The target is the tRNA threonylcarbamoyladenosine biosynthesis protein TsaE from Gammaproteobacteria.

Target sequence: MQALGARLARALQAPPAGGCIIYLHGELGAGKTTLVRAILQGLGVSGRIKSPTYTLVEPYALPGGAMAYHFDLYRLADPEELEFLGVRDYFAADALALVEWPERGEGVLPAADVHIHIRYAEGGEGREVLLTPVAGGRHAWLATV

Starting minibinder: SNPLELRFREEKDAKGDTVYTLIYVDADGNTQEQTKTIDKDDKDVTEITFEFTDPDGNELTLDLPLPQ

Predicted starting complex, target first:
């Protein structure tokens, strides 16, 4: 997870820089938050990186002035709560959004640029990560790997 | 033919070495798999490199930075 998170962070910093909406899928404990932490650390976020399970969203200031937002929608009762939080500001064109449990916000969340599926590797405690770019999404940075 | 889908696997083997696997679909439509194993005691390796051809025939390099 650490190596993959560092690689994704490097790619997200490559010119031209831009925003991206990333949905993270996987069962509880599969490694979604671990990957998010690795990405944020690779982007230069210092200090404590905590899961926003109860707060729904945690903002992070990136070097260079852009914002990253970590969403954990596991406890979201009603997707329309996201509208009252002003989610359109969090999905600004230059922001990075990392969304865990995106199905809880169905109908309100904007379309993802990339889907990330995390599962346990067969027969062990290893992990498999599938990166699925969305047609028309902002994922040219994946091709620069 | 076209999403650049990449499947990545990370696991530990019985020795405690880390095994990285890249799974992808090549230009002929065949699923390919490349595996790199990093000795748990080898501190000199700072990244691993996968070289592959995507479904469109482009040659790509994935440099995976290892934790320090």
């Amino acid at each position: 997870m650490q190596a993959l998170g560092a690689r994704l962070a490097r790619a997200l910093q490559a010119p031209p820089a831009g925003g991206c909406i990333i949905y993270l899928h996987g069962e509880l404990g599969a490694g979604k938050t671990t990957l998010v932490r690795a990405i944020l650390q690779g982007l230069g976020v210092s200090g404590r990186i905590k899961s926003p399970t109860y707060t729904l969203v945690e903002p992070y200031a990136l070097p260079g002035g852009a914002m990253a937002y970590h969403f954990d929608l596991y406890r979201l009762a009603d997707p329309e709560e996201l509208e009252f939080l002003g989610v359109r500001d969090y999905f600004a064109a230059d922001a990075l959004a990392l969304v865990e449990w995106p199905e809880r916000g169905e109908g309100v969340l904007p379309a993802a640029d990339v889907h990330i599926h995390i599962r346990y590797a067969e027969g062990g405690e290893g992990r498999e990560v599938l990166l699925t770019p969305v047609a028309g999404g902002r994922h040219a940075w994946l091709a620069t790997v | 033919s076209n999403p650049l889908e990449l499947r990545f696997r990370e696991e530990k083997d019985a020795k405690g070495d880390t095994v990285y696997t890249l799974i992808y679909v090549d230009a002929d439509g065949n699923t390919q798999e490349q595996t790199k194993t990093i000795d748990k005691d080898d501190k000199d390796v700072t990244e691993i490199t996968f070289e592959f051809t995507d479904p469109d025939g482009n040659e790509l390099t994935l440099d995976l930075p290892l934790p320090q």

Every structure and binding effect described here is inferred by computation, not observed in an experiment.

The first round makes the swap E10D in the binder's first strand. The variant is predicted to bind far less strongly than the template, which for now is the starting design. E10 hydrogen-bonds to the backbone of target M1 and pairs, backbone to backbone, with target R127. Aspartate keeps the charge but is one methylene shorter, so it may fall short of M1. The variant cannot be placed reliably on the target, which leaves that explanation an inference.

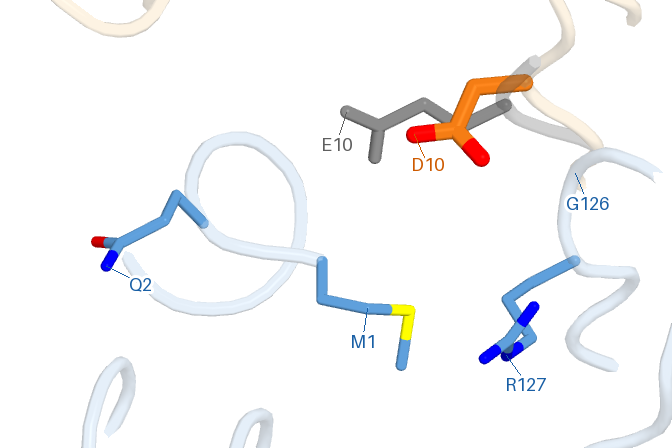
E10D beside target M1, Q2, G126 and R127, with the old side chain gray, the new one orange and target residues blue. Each close-up shows one of several predicted models, with close polar atoms joined by dashes; only those that persist from model to model count as bonds in the text.

The next round tries E5A on the same strand, and the swap appears unfavorable to predicted binding. Binder E5 lies against L130 and T132 of a target strand and hydrogen-bonds to T132. Alanine has neither the length to cover that surface nor a polar tip, which may be why no dependable complex emerges.

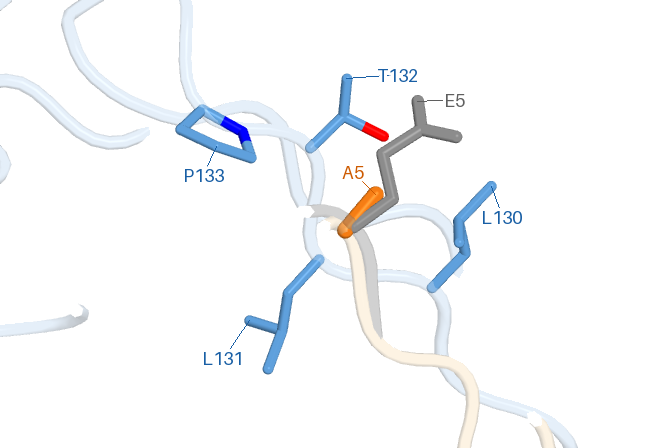
E5A near target L130, L131, T132 and P133.

For E5W, the computed result is a large setback. Tryptophan offers plenty of surface for target L130, but it replaces a flexible, acidic side chain with a rigid, bulky ring. The binder's position becomes uncertain, suggesting that added hydrophobic area cannot stand in for the way glutamate fits here.

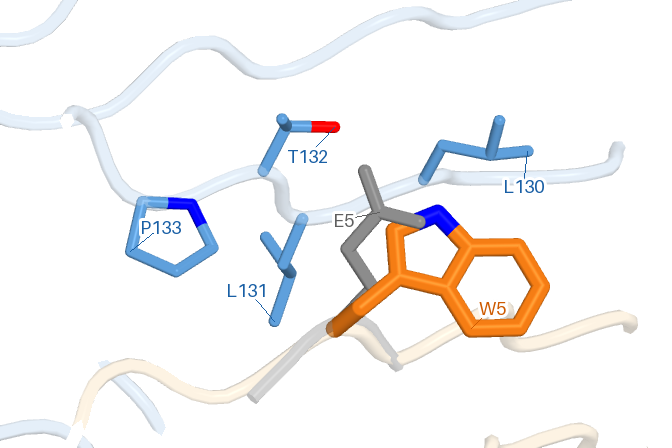
E5W near target L130, L131, T132 and P133.

E5D, placed in the template, shifts predicted binding unfavorably. The charge survives, yet the model again finds no trustworthy placement. Since smaller, bulkier and shorter acidic residues all do worse, glutamate's combination of reach and flexibility probably suits the surface around target L130 and T132. E5 stays.

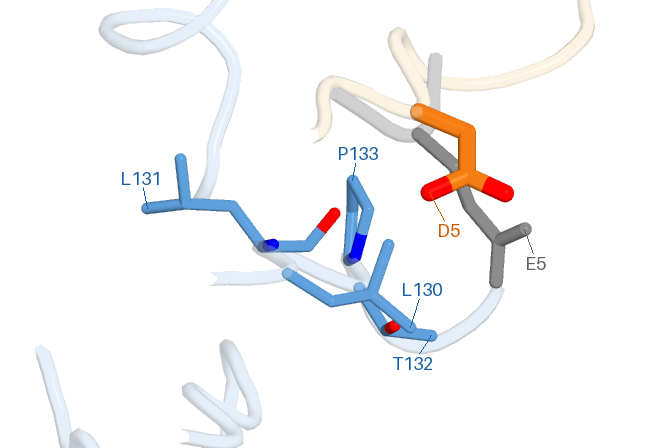
E5D near target L130, L131, T132 and P133.

The following round moves to the binder's fifth strand with D63L, whose predicted effect is to weaken binding greatly. In the template, the backbone of D63 hydrogen-bonds to R7 on a target helix. Leucine could in principle make the same backbone bond, so that contact does not explain the loss, and the variant's modelled complex is too uncertain to show another cause.

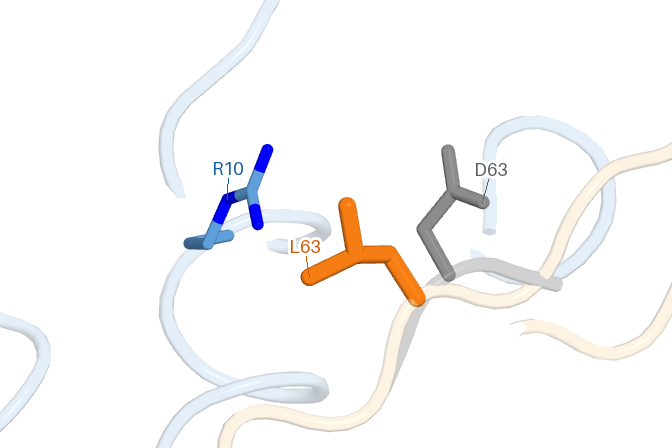
D63L with target R10.

Once F8Y is made in the first strand, the binder is expected to grip the target far more tightly than the template does. F8 rests against L4 on the target helix and pairs through its backbone with target V129. Y8 keeps both contacts and also nestles against V129, so the slightly longer ring may fill the space between helix and strand better. No hydrogen bond appears for the new hydroxyl.

The change reaches beyond that site. Binder N2 gains hydrogen bonds to target H139 and the backbone of target A143, while binder P3 loses its packing with target P133 and binder E5 lets go of target T132. The benefit may therefore come partly from a reseating of the binder. This variant becomes the template.

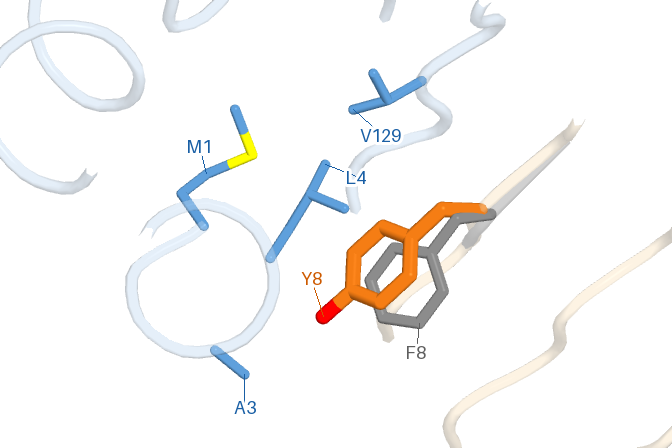
F8Y among target M1, A3, L4 and V129.

With P65F in the fifth strand, the binder seems, by prediction, to bind less strongly than the template. The compact P65 ring sits against A6, R7 and R10 of the target helix, whereas phenylalanine keeps only R10. The salt bridge from binder E47 to target R10 also disappears. New contacts form elsewhere, including a salt bridge from binder R7 to target E128, though binder R7 also nears the like-charged target R119. The larger ring probably fits the helix less snugly.

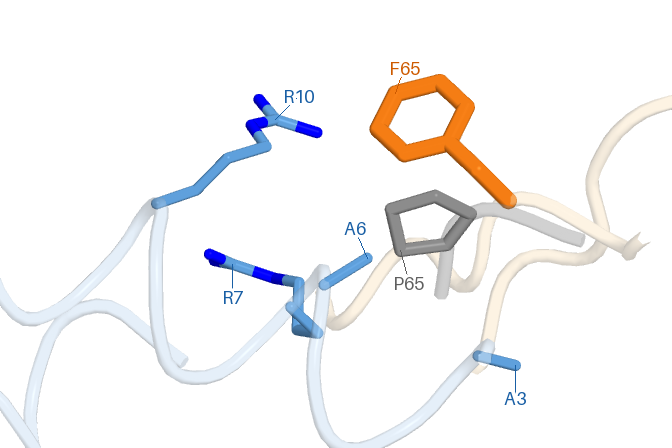
P65F beside target A3, A6, R7 and R10.

L6A, back in the first strand, looks strongly unfavorable to computed binding. Binder L6 pairs with the backbone of target L131 and also leans on that residue. Alanine can still make backbone hydrogen bonds, but offers little hydrophobic surface and generally favors strands less. The variant has no reliable placement, which suggests that the pairing needs side-chain support.

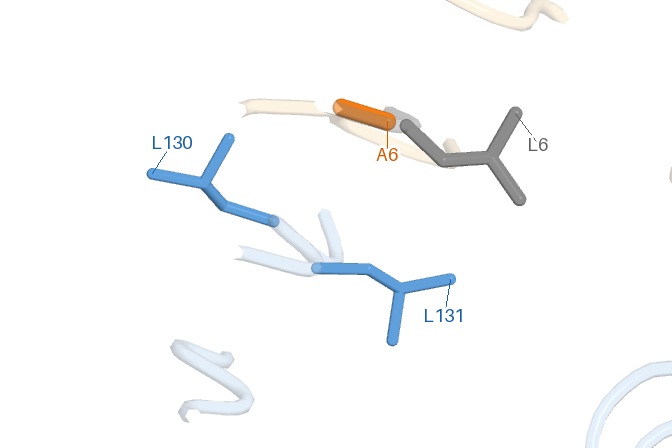
L6A next to target L130 and L131.

For D63P, the prediction is an improvement. In the current template, D63 only grazes target R7 and R10, whereas P63 settles against V145 at the target's C-terminus. Binder L62 moves from target V145 to A143, binder L6 gains target L142, and binder N2 loses its bond to the A143 backbone.

Leucine did badly here, albeit in the earlier template, so removing the charge or adding hydrophobicity is unlikely to be the whole explanation. Proline's restricted backbone may hold this stretch in a suitable shape. D63P joins F8Y in the template.

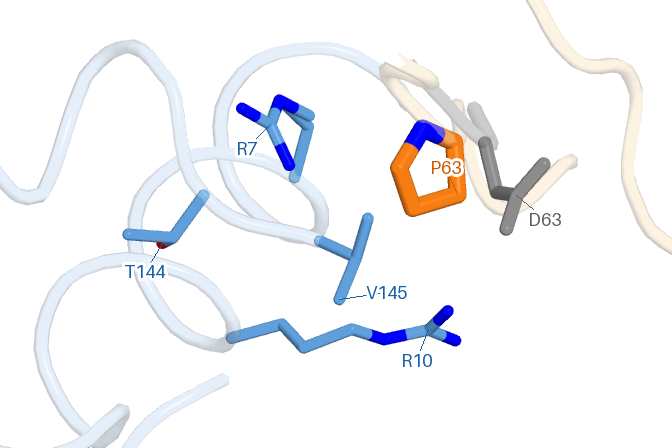
D63P among target R7, R10, T144 and V145.

I38V, in the binder's third strand, leaves predicted binding about where it was. Neither residue makes a lasting contact with the target, and both are branched hydrophobics well suited to a strand. Binder R7 loses its contact with target L130, at no evident cost. The template keeps I38.

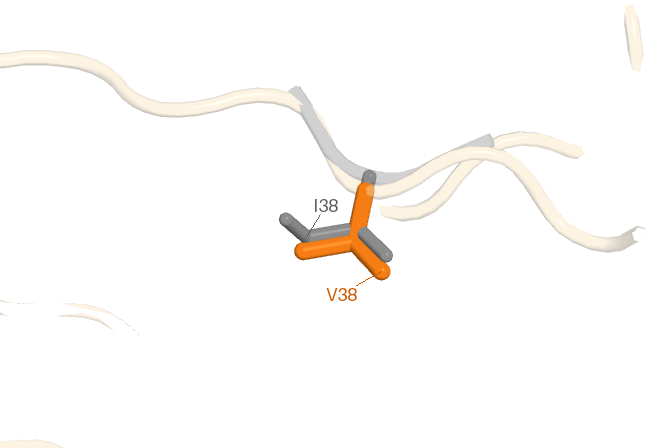
I38V, with no target residue close enough to be drawn.

The next swap is L64I in the fifth strand, and it is computed to weaken binding. Both side chains touch A3 on the target helix, but neighboring binder P63 loses its hold on target V145. Isoleucine branches closer to the backbone than leucine, which may nudge this stretch out of place despite their equal size.

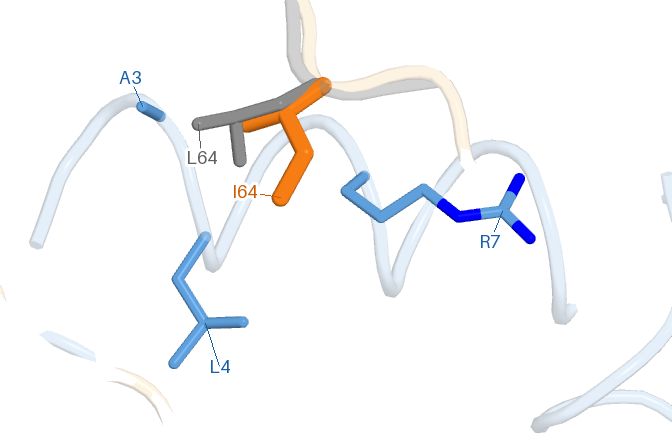
L64I beside target A3, L4 and R7.

Once R7S is made in the binder's first strand, its expected grip is far looser than the template's. Binder R7 lies across target L130, a contact that the long hydrocarbon part of arginine can supply and serine cannot. The complex is no longer predicted with confidence. Losing the L130 contact was harmless with I38V, however, so that alone does not account for the drop.

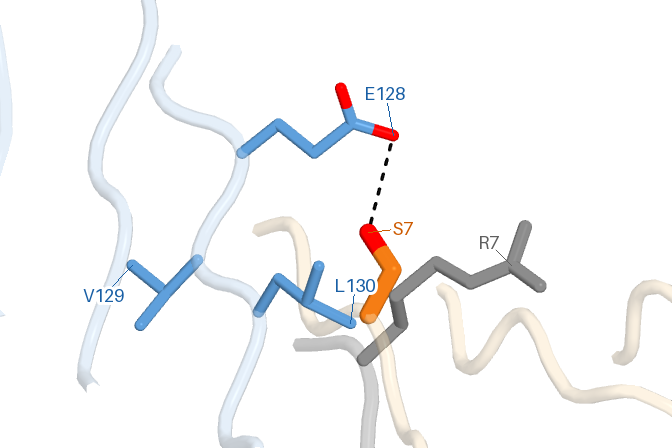
R7S near target E128, V129 and L130.

The L60Y variant, altered in the fifth strand, is predicted to bind less strongly than the template. L60 only brushes target A143, and tyrosine makes fuller contact with it. Binder P3 gains target P133 and A135, and binder E5 regains its hydrogen bond to target T132, but binder N2 loses its hold on target H139. This partly reverses the shift seen with F8Y, though the contacts do not establish which change is costly.

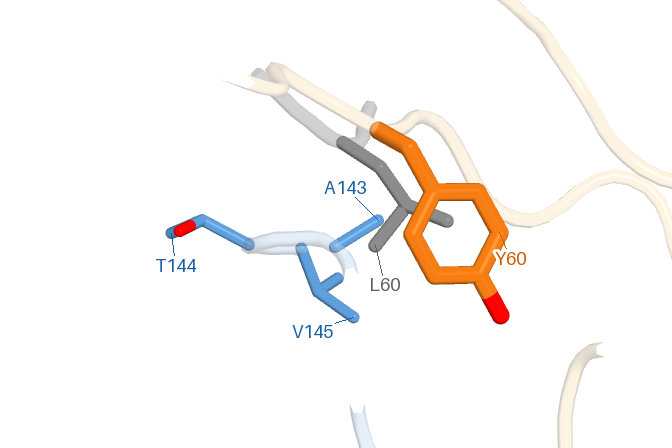
L60Y beside target A143, T144 and V145.

L6N, placed in the template, appears highly unfavorable to modelled binding. Binder L6 by now touches both L131 and L142 of the target, while still pairing with the L131 backbone. Asparagine is close to leucine in size but puts a polar amide against these hydrophobic neighbors, and no convincing complex results. Together with L6A, this suggests the site needs both bulk and nonpolar character.

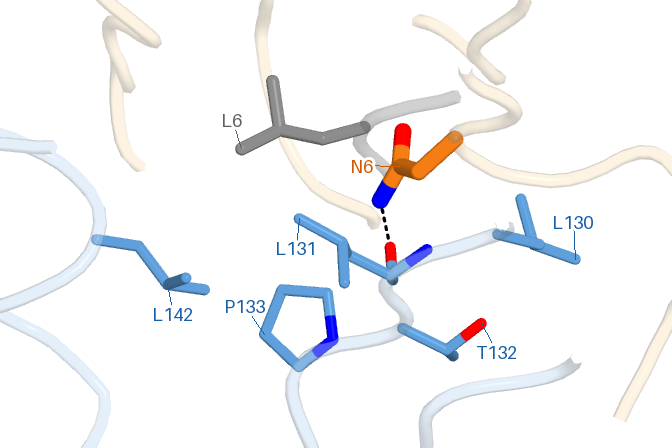
L6N among target L130, L131, T132, P133 and L142.

For L4K, in the binder's first strand, the prediction is a neutral change. Leucine and lysine alike only skim target T132 and P133, so the position probably lies far enough out to tolerate a charge. Binder N2 loses its hydrogen bond to the backbone of target H139 without apparent penalty. The swap is not carried forward.

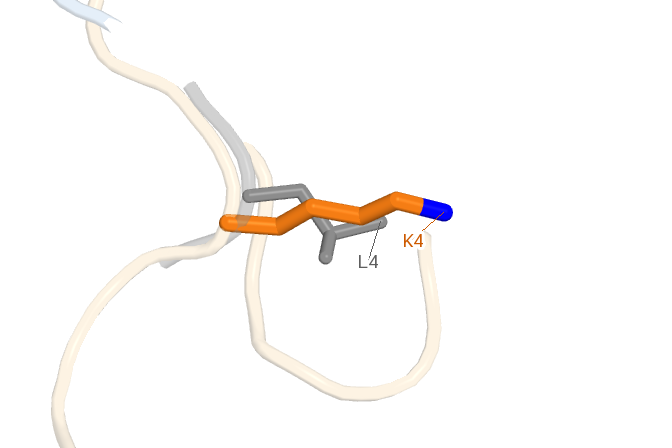
Binder L4K, with no target residue close enough to be drawn.

P3I, in the loop before the first strand, shifts predicted binding favorably. P3 makes only glancing contact with target P133, while isoleucine fits against target P133, L142 and A143, a nonpolar patch suited to a branched hydrocarbon side chain. Binder L60 also gains target A143. The gain comes even though binder N2 loses its contacts with target H139 and binder R7 approaches the positive target R119. Hydrophobic packing seems to outweigh those changes, and P3I enters the template.

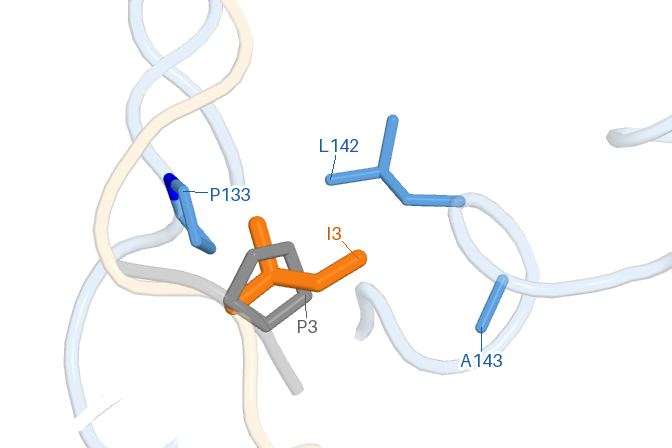
P3I beside target P133, L142 and A143.

The predicted effect of L64F is to leave binding essentially as it is. In this template L64 touches target A3 and R7; phenylalanine keeps R7 and trades A3 for target L4. Binder L62 gains target R7 and binder P63 gains target R10, without a net benefit. Given the L64I result, this position may tolerate extra bulk more readily than branching near the backbone. L64 stays.

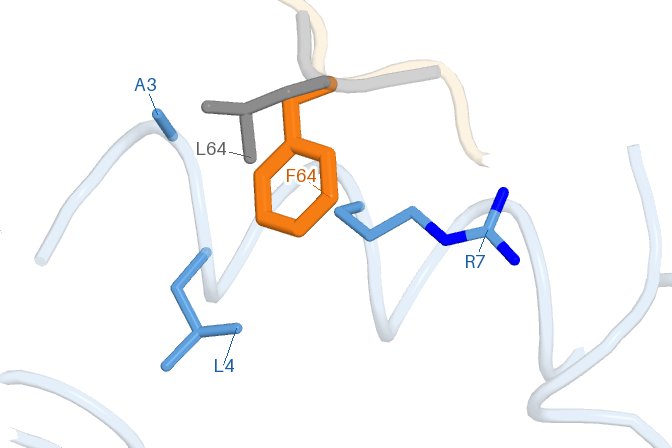
L64F beside target A3, L4 and R7.

Once E47Y is made in the fourth strand, the binder is expected to grip far more loosely than the template does. E47 forms a salt bridge with target R10, which an uncharged tyrosine cannot reproduce, and the variant cannot be positioned with any certainty. P65F also lost this bridge and also fared worse, consistent with the charge pair helping to anchor the binder on the helix.

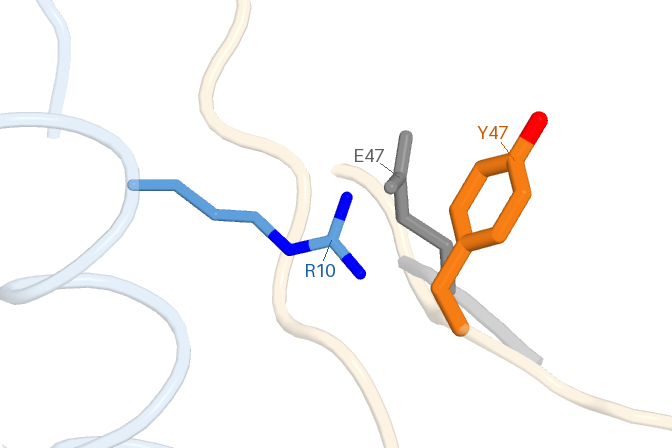
E47Y with target R10.

The best design overall carries P3I, F8Y and D63P. It is predicted to bind far better than the starting design, with a confidently modelled interface.

Final sequence: SNILELRYREEKDAKGDTVYTLIYVDADGNTQEQTKTIDKDDKDVTEITFEFTDPDGNELTLPLPLPQ

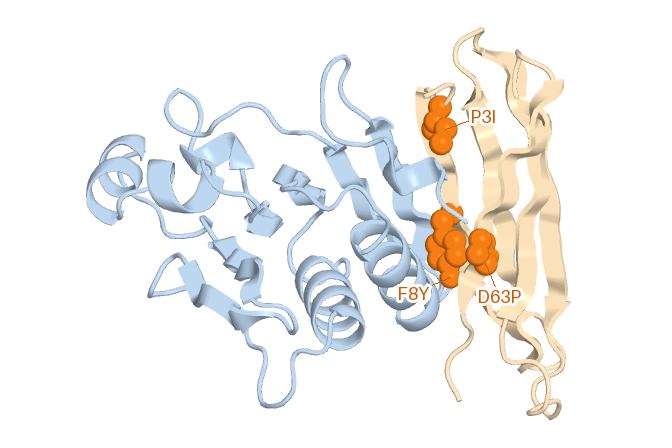
The final complex, with the target pale blue, the binder pale orange and the side chains that differ from the start as orange spheres.

The predictions favor a binder whose first strand pairs with the target's backbone, joining binder L6, Y8 and E10 to target L131, V129 and R127. Along that strand, they favor a sizeable hydrophobic side chain at position 6, tyrosine at 8 against target L4 and V129, and full-length glutamates at 5 and 10. Arginine at 7 does far better than serine despite the nearby target R119. Binder R9 forms a salt bridge with target E128, though no swap tests its value. Just before the strand, isoleucine at 3 covers the target's P133, L142 and A143 patch.

The binder's fourth and fifth strands hold the target's N-terminal helix and C-terminal end. Here the predictions favor glutamate at 47 opposite target R10, proline at 63 against target V145, leucine or phenylalanine at 64, and compact proline at 65 against the helix. Binder positions 4 and 38 tolerate the swaps tried and offer no computed gain.

The predictions argue against shortening the side chains at binder positions 5, 6, 7 and 10, making 6 polar, or placing leucine at 63 or isoleucine at 64. They also disfavor the aromatic rings tried at 5, 47, 60 and 65. Extra contacts alone are a poor guide, and a swap is best judged by how the whole binder sits afterward.